# Substitutions in a minibinder against ParB

The binder covers a mixed surface on the chromosome partitioning protein ParB from Solirubrobacter: a hydrophobic loop, a neighbouring helix bearing arginines, and a polar patch around the start of another helix.

Target sequence: MFKTGGALIDAETAFTRARRGARLRRLRRARVQLPVYSTPHVVTARGGVHEIPIEAIHGTLEPSRATQFDATFAPVRASARRRWERVWIAEERGVMLPPISVVPVDGGYAVRDGHHRVSVARARGAIAIDAAIGY

Starting binder, 66 residues: MTEEELARLEAAADYFVERQLRNREPNEKDLEEYFEFYEDDGNYTPEQVEIMIEIAKARIAEAKRR

Computed backbone of the complex, before any changes:
Amino acid sequence: MFKTGGALIDAETAFTRARRGARLRRLRRARVQLPVYSTPHVVTARGGVHEIPIEAIHGTLEPSRATQFDATFAPVRASARRRWERVWIAEERGVMLPPISVVPVDGGYAVRDGHHRVSVARARGAIAIDAAIGY
Amino acid sequence: MTEEELARLEAAADYFVERQLRNREPNEKDLEEYFEFYEDDGNYTPEQVEIMIEIAKARIAEAKRR
């Protein structure tokens, strides 16, 4: 068993499992599309970096990401694999990752940047994530 | 690039540096890997990532002169 290959195998398995979960929810008609929010007000002032609950993350500012992830941030398309696995491997290694970028919406947050980081954090069972609030 | 875009890059670099200086031993390998994750989501260009890296390096160098 090769130690250097274990993290890559684990990441591959995790992505496949997460994507399969999204497919099962779709078949059961329980899958909800990741909501897309507009940015009707762009705030230049920043709220700083805070730890926010993953459950408070309600959608995305990026329409293209709504096709890659479902409402639970599970990966839907194979095109997410490479970036998703890179994030998973970094988490396994304990590498510090940058905060995601979110804006406030409807009592929660929409992701501006960091969709793969949210998806991996959720798949790893995290309940919170560091976020730069504002834009 | 707009002033707002530059301020965003500066804030991201400053956040990294302050967090790393609190841990006392910034590692340049961690610096480059950290900022590459901004490019992975496609919301930052490679040029913007390089700018954040250079700002962070400058901040670290300033801190080390003390």

The binder's first helix lies against target Val49, Met96 and Pro99. Its second helix meets target Met96 to Pro98 and the helix carrying Arg86, and the following loop reaches target Arg112 to Arg117.

All structures and binding changes here are computed predictions, not experimental observations. Each variant is made from the best design so far, the incumbent, and compared with it. Substitutions are always in the binder.

## Glutamine in place of Tyr34

Q: True or false: the Gln34 variant binds less tightly than the incumbent.

A: True, predicted binding is far weaker. Tyr34, in the second helix, rests against target Met96, Leu97 and Pro98. With glutamine, no reliable binding arrangement emerges, suggesting that a polar amide cannot replace the ring on this hydrophobic loop. Tyrosine stays.

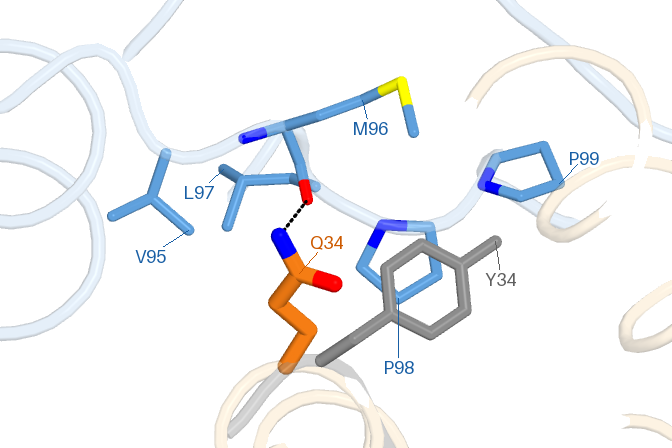
Glutamine (orange) in place of binder Tyr34 (gray), with target Val95 to Pro99 in blue. Dashes in these pictures mark polar contacts in a single prediction; a bond that most other predictions lack is treated as absent in the text.

## Tyrosine in place of Asn43

Q: Does the Tyr43 variant lose affinity?

A: No, it gains predicted affinity. In the binder's loop, Asn43 hydrogen-bonds to target Asp113 and the backbone of target Arg112. Tyrosine gives up those bonds and packs against both residues, where its broad ring may fit better. Meanwhile, binder Asp41 gains contacts with target His115 and loses a salt bridge to target Arg117. This variant becomes the incumbent.

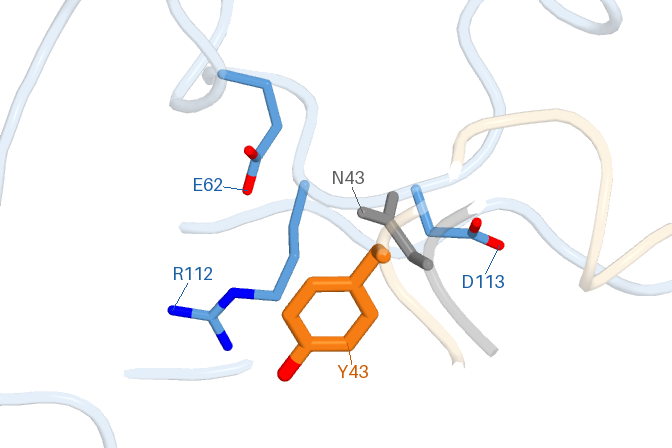
Tyrosine in place of binder Asn43, with target Glu62, Arg112 and Asp113.

## Glutamine in place of Asp41

Q: Would the Gln41 variant bind better or worse than the incumbent?

A: Far worse, by prediction. Loop residue Asp41 hydrogen-bonds to the target's Gly114 and His115 backbone and its His115 and His116 side chains. The variant cannot be placed with confidence. Glutamine is both longer and uncharged, and either difference could disrupt this network. Aspartate stays.

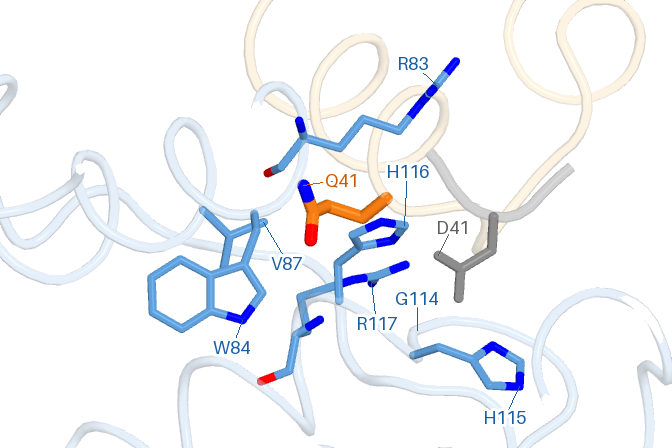
Glutamine in place of binder Asp41, overlaid on the incumbent's pose, with target Arg83 and Gly114 to Arg117.

## Asparagine in place of Asp41

Q: How does asparagine here affect the bound state?

A: The modelled bound state is greatly destabilised, with no dependable pose. Asparagine nearly matches aspartate in size, so the bonds to target Gly114, His115 and His116 probably need the carboxylate. Negative charge generally suits the start of a helix, where backbone NH groups lie exposed. Asp41 is kept.

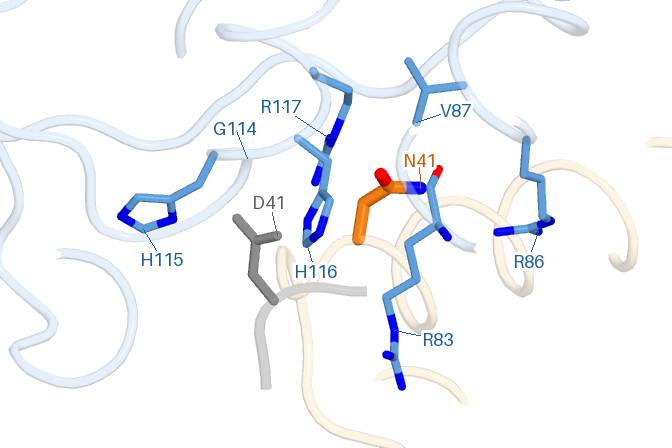
Asparagine in place of binder Asp41, overlaid on the incumbent's pose, with target Arg86 and Gly114 to Arg117.

## Arginine in place of Tyr34

Q: True or false: the Arg34 variant binds less tightly than the incumbent.

A: True, computed binding is much weaker. The binder adopts a different pose, in which arginine touches target Met96 but lacks tyrosine's contacts with Leu97 and Pro98. A flexible, charged side chain appears ill suited to this nonpolar surface. Tyr34 remains.

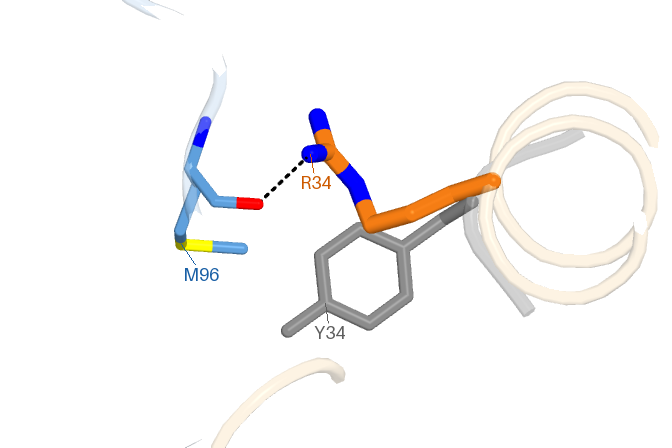
Arginine in place of binder Tyr34, with the old binder overlaid on the new pose beside target Met96.

## Leucine in place of Phe37

Q: Does the Leu37 variant lose affinity?

A: Yes, predicted affinity falls. From the second helix, Phe37 spans the target's helix (Arg86, Val87, Ala90) and loop (Leu97, Pro98). Leucine retains only Pro98, so it seems too small to bridge the two. Phenylalanine stays.

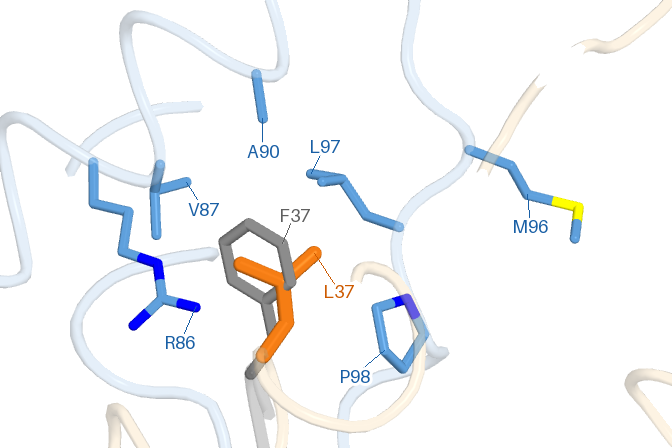
Leucine in place of binder Phe37, with target Arg86, Val87, Ala90, Leu97 and Pro98.

## Tyrosine in place of Phe37

Q: Would the Tyr37 variant bind better or worse than the incumbent?

A: Worse, in the prediction. Tyrosine touches the same target residues as phenylalanine, so the contacts do not explain the loss. Burying a hydroxyl in a largely nonpolar site is one possible cost. Phe37 is retained.

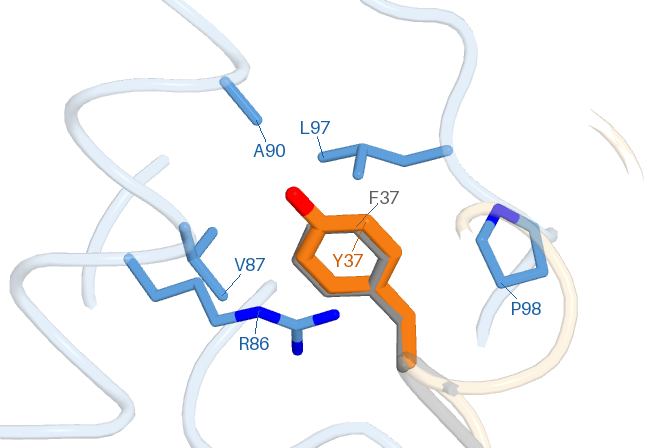
Tyrosine in place of binder Phe37, with target Arg86, Val87, Ala90, Leu97 and Pro98.

## Serine in place of Glu36

Q: How would you characterise serine's impact on the bound state?

A: The modelled bound state is stabilised. Glu36, in the second helix, forms a salt bridge with target Arg86, whereas serine hydrogen-bonds to that arginine through both backbone and side chain. The shorter residue may let the arginine settle closer. Ser36 joins Tyr43 in the new incumbent.

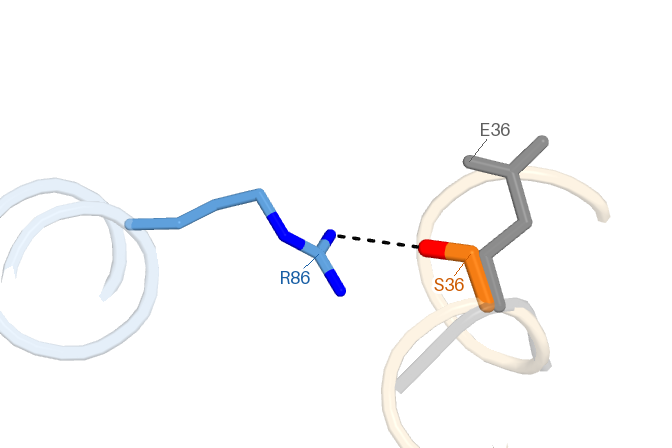
Serine in place of binder Glu36, with target Arg86.

## Lysine in place of Tyr43

Q: True or false: the Lys43 variant binds less tightly than the incumbent.

A: False; predicted binding is roughly equal. Lysine keeps contact with target Asp113 and trades packing against Arg112 for a salt bridge with target Glu62. Binder Asp40 and Asp41 also gain interactions with target Arg65. Gains and losses plausibly cancel, and Tyr43 stays.

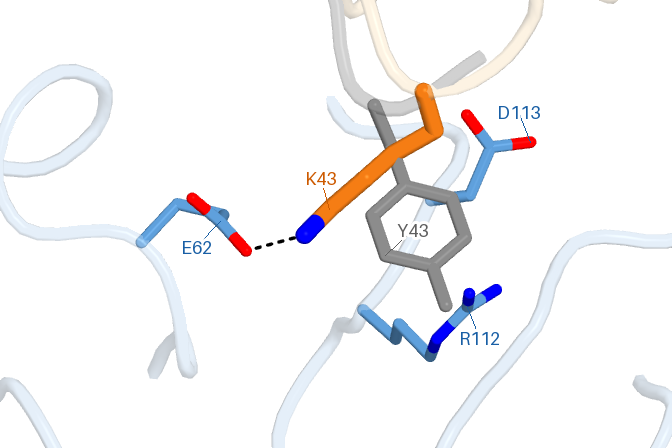
Lysine in place of binder Tyr43, with target Glu62, Arg112 and Asp113.

## Alanine in place of Glu33

Q: Does the Ala33 variant lose affinity?

A: No, computed affinity is preserved. Glu33, in the second helix, makes a salt bridge with target Arg93, while alanine only grazes target Arg86. The bridge apparently contributes little, as is common when water competes for the charges. The incumbent stands.

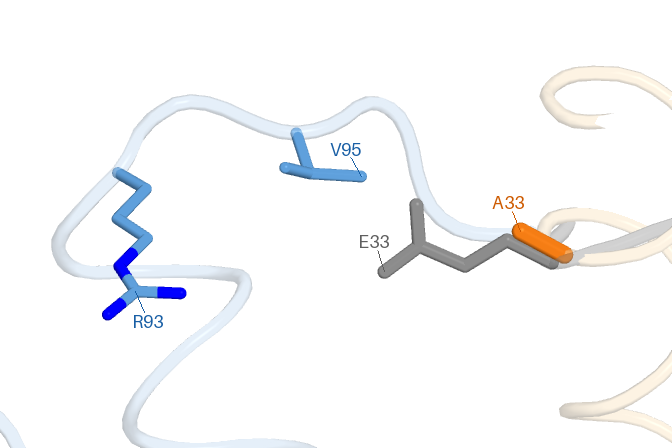
Alanine in place of binder Glu33, with target Arg93 and Val95.

## Leucine in place of Arg19

Q: Would the Leu19 variant bind better or worse than the incumbent?

A: Neither; the prediction is about the same. Arg19, in the first helix, lies against target Met96 and hydrogen-bonds to the backbone of target Leu97. Leucine keeps only the packing, and binder Asp41 gains contact with target Asp113. The hydrogen bond looks dispensable, but Arg19 remains.

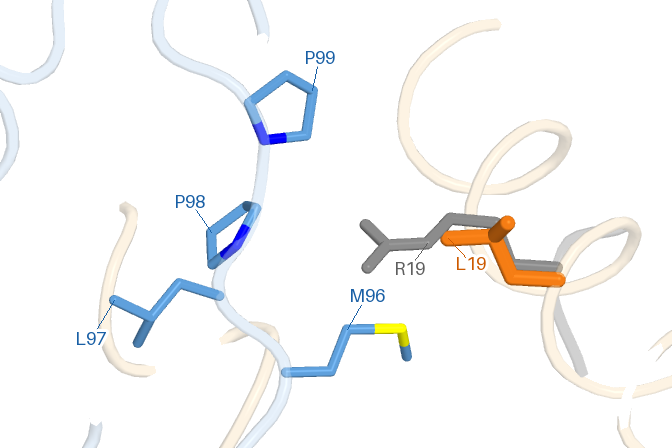
Leucine in place of binder Arg19, with target Met96 to Pro99.

## Alanine in place of Arg19

Q: What does alanine here do to the bound state?

A: Its predicted stability is essentially unaltered. Alanine also loses the bond to target Leu97 while still touching Met96. Binder Phe16 loses contact with that methionine, and binder Asp41 gains a salt bridge to target Arg65. Position 19 appears tolerant, and the incumbent is unchanged.

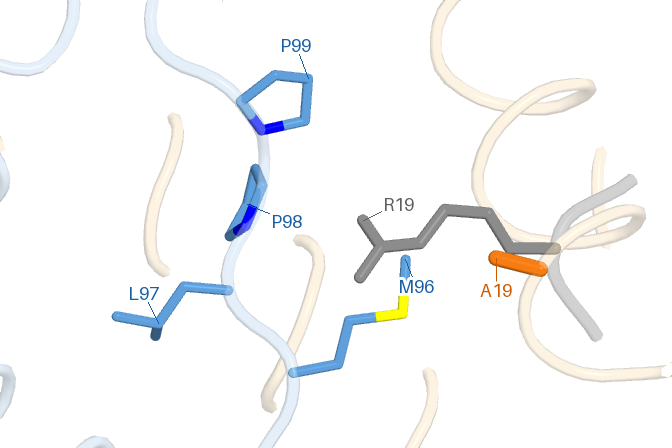
Alanine in place of binder Arg19, with target Met96 to Pro99.

## Methionine in place of Phe37

Q: True or false: the Met37 variant binds less tightly than the incumbent.

A: True, it is expected to bind less tightly. Methionine reaches target Arg86, Leu97 and Pro98 but misses Val87 and Ala90. New contacts from binder Glu33 to target Val95 and binder Asp41 to target Arg65 do not compensate. The site seems to prefer a flat, wholly nonpolar ring, and Phe37 stays.

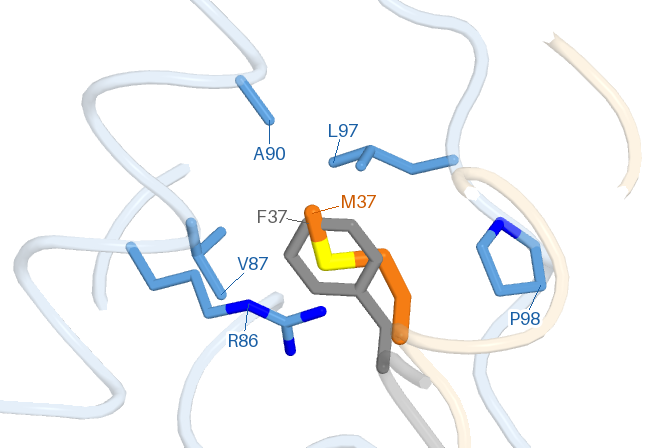
Methionine in place of binder Phe37, with target Arg86, Val87, Ala90, Leu97 and Pro98.

## Glutamine in place of Ser36

Q: Does the Gln36 variant lose affinity?

A: Yes, modelled affinity drops. Serine's hydrogen bonds to target Arg86 disappear, and glutamine merely brushes that residue. Since glutamate also fares worse than serine, a short polar side chain probably fits best. Ser36 is kept.

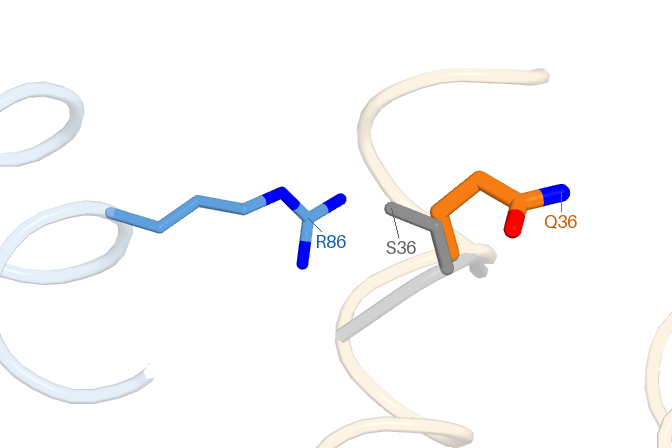
Glutamine in place of binder Ser36, with target Arg86.

## Glutamine in place of Ala11

Q: Would the Gln11 variant bind better or worse than the incumbent?

A: Neither; predicted binding is similar. Ala11, in the first helix, has no persistent target contact. Glutamine hydrogen-bonds to the backbone of target Gly47, and binder Asp41 gains a salt bridge to target Arg65. The cost of immobilising glutamine may offset these gains. Alanine stays.

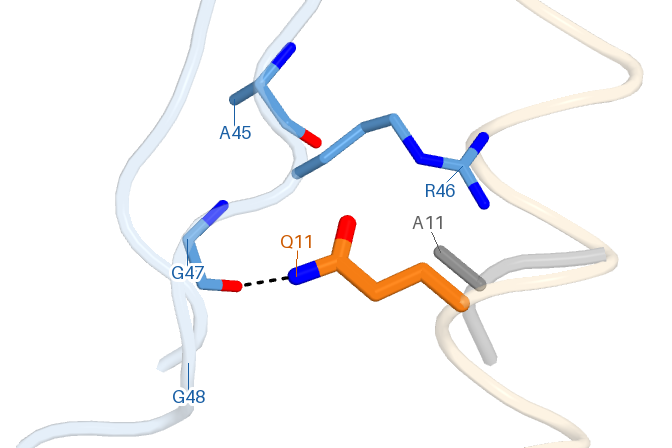
Glutamine in place of binder Ala11, with target Ala45 to Gly48.

## Arginine in place of Asn23

Q: How would you characterise arginine's impact on the bound state?

A: The computed bound state is stabilised. Asn23, in the first helix, makes no lasting target contact, and arginine only skims target Gly94 and Met96, so local contacts explain little. The benefit may be indirect: binder Glu4 now meets target Val43, the backbone of binder Phe37 hydrogen-bonds to target Arg117, and binder Asp41 forms a salt bridge with target Arg65. That bridge also appears in unimproved variants, so it is unlikely to suffice. Arg23 is carried forward.

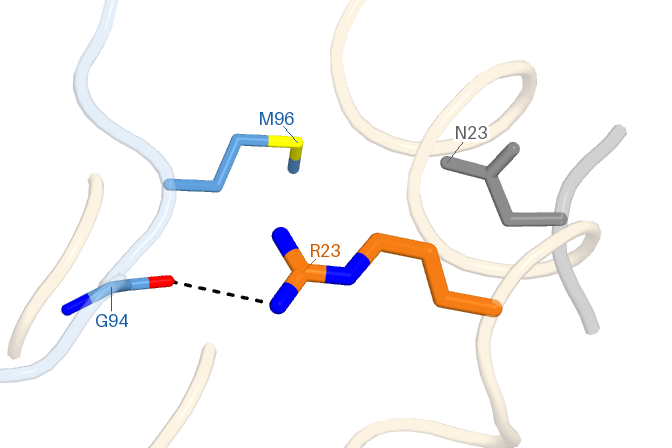
Arginine in place of binder Asn23, with target Gly94 and Met96.

## Asparagine in place of Tyr34

Q: True or false: the Asn34 variant binds less tightly than the incumbent.

A: True, by a wide predicted margin. Tyrosine covers target Met96, Leu97 and Pro98, whereas asparagine yields no convincing placement. Together with glutamine and arginine, this points to a need for broad hydrophobic contact. Tyr34 stays.

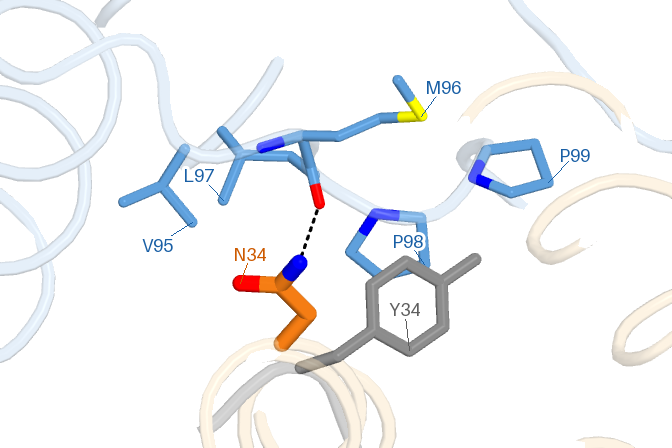
Asparagine in place of binder Tyr34, with target Val95 to Pro99.

## Glutamine in place of Ala11, with Arg23 present

Q: Does the Gln11 variant lose affinity in this background?

A: No, predicted affinity holds steady. Alanine has no stable target partner, and glutamine now only brushes target Ala45, without the earlier bond to Gly47. The position appears peripheral, and Ala11 remains.

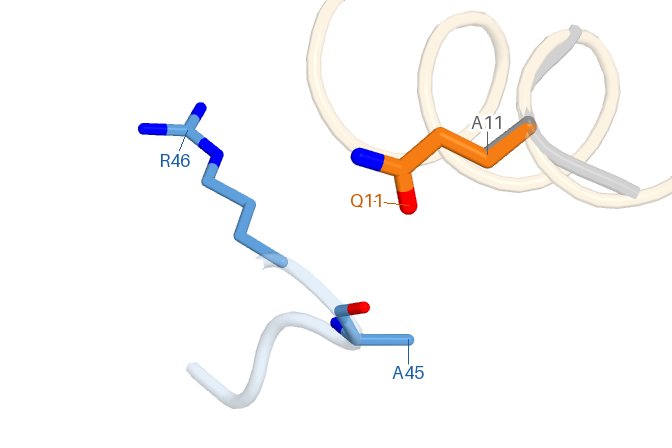
Glutamine in place of binder Ala11, with target Ala45 and Arg46.

## What this target wants from a binder

The best design carries arginine in place of Asn23, serine in place of Glu36 and tyrosine in place of Asn43. It is predicted to bind far better than the starting design, with a confidently modelled interface.

Final sequence: MTEEELARLEAAADYFVERQLRRREPNEKDLEEYFSFYEDDGYYTPEQVEIMIEIAKARIAEAKRR

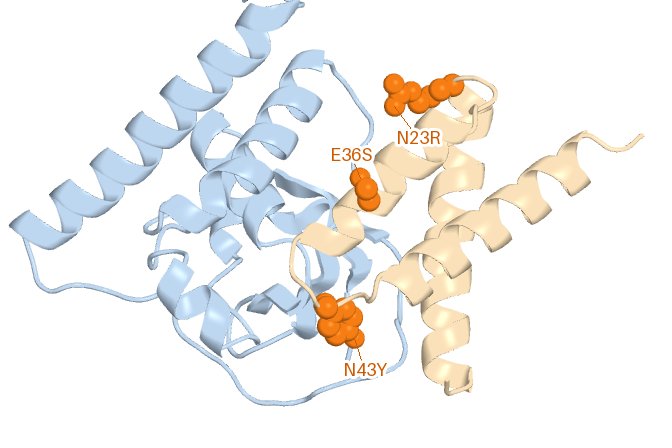
The final complex, with the target pale blue, the binder pale orange and the side chains that differ from the start as orange spheres.

The predictions favour three binder anchors: Tyr34 on the target's hydrophobic loop, Phe37 between that loop and the adjacent helix, and the Asp41 carboxylate at target Gly114 to His116. Around them, they favour a small hydrogen-bonding serine at binder position 36, tyrosine or lysine at 43, and arginine at 23. Binder positions 11, 19 and 33 tolerate the substitutions tried, so an extra hydrogen bond or salt bridge does not guarantee a gain.

The predictions argue against amides or arginine at binder position 34, flexible side chains or an added hydroxyl at 37, neutral amides at 41, and longer polar side chains at 36.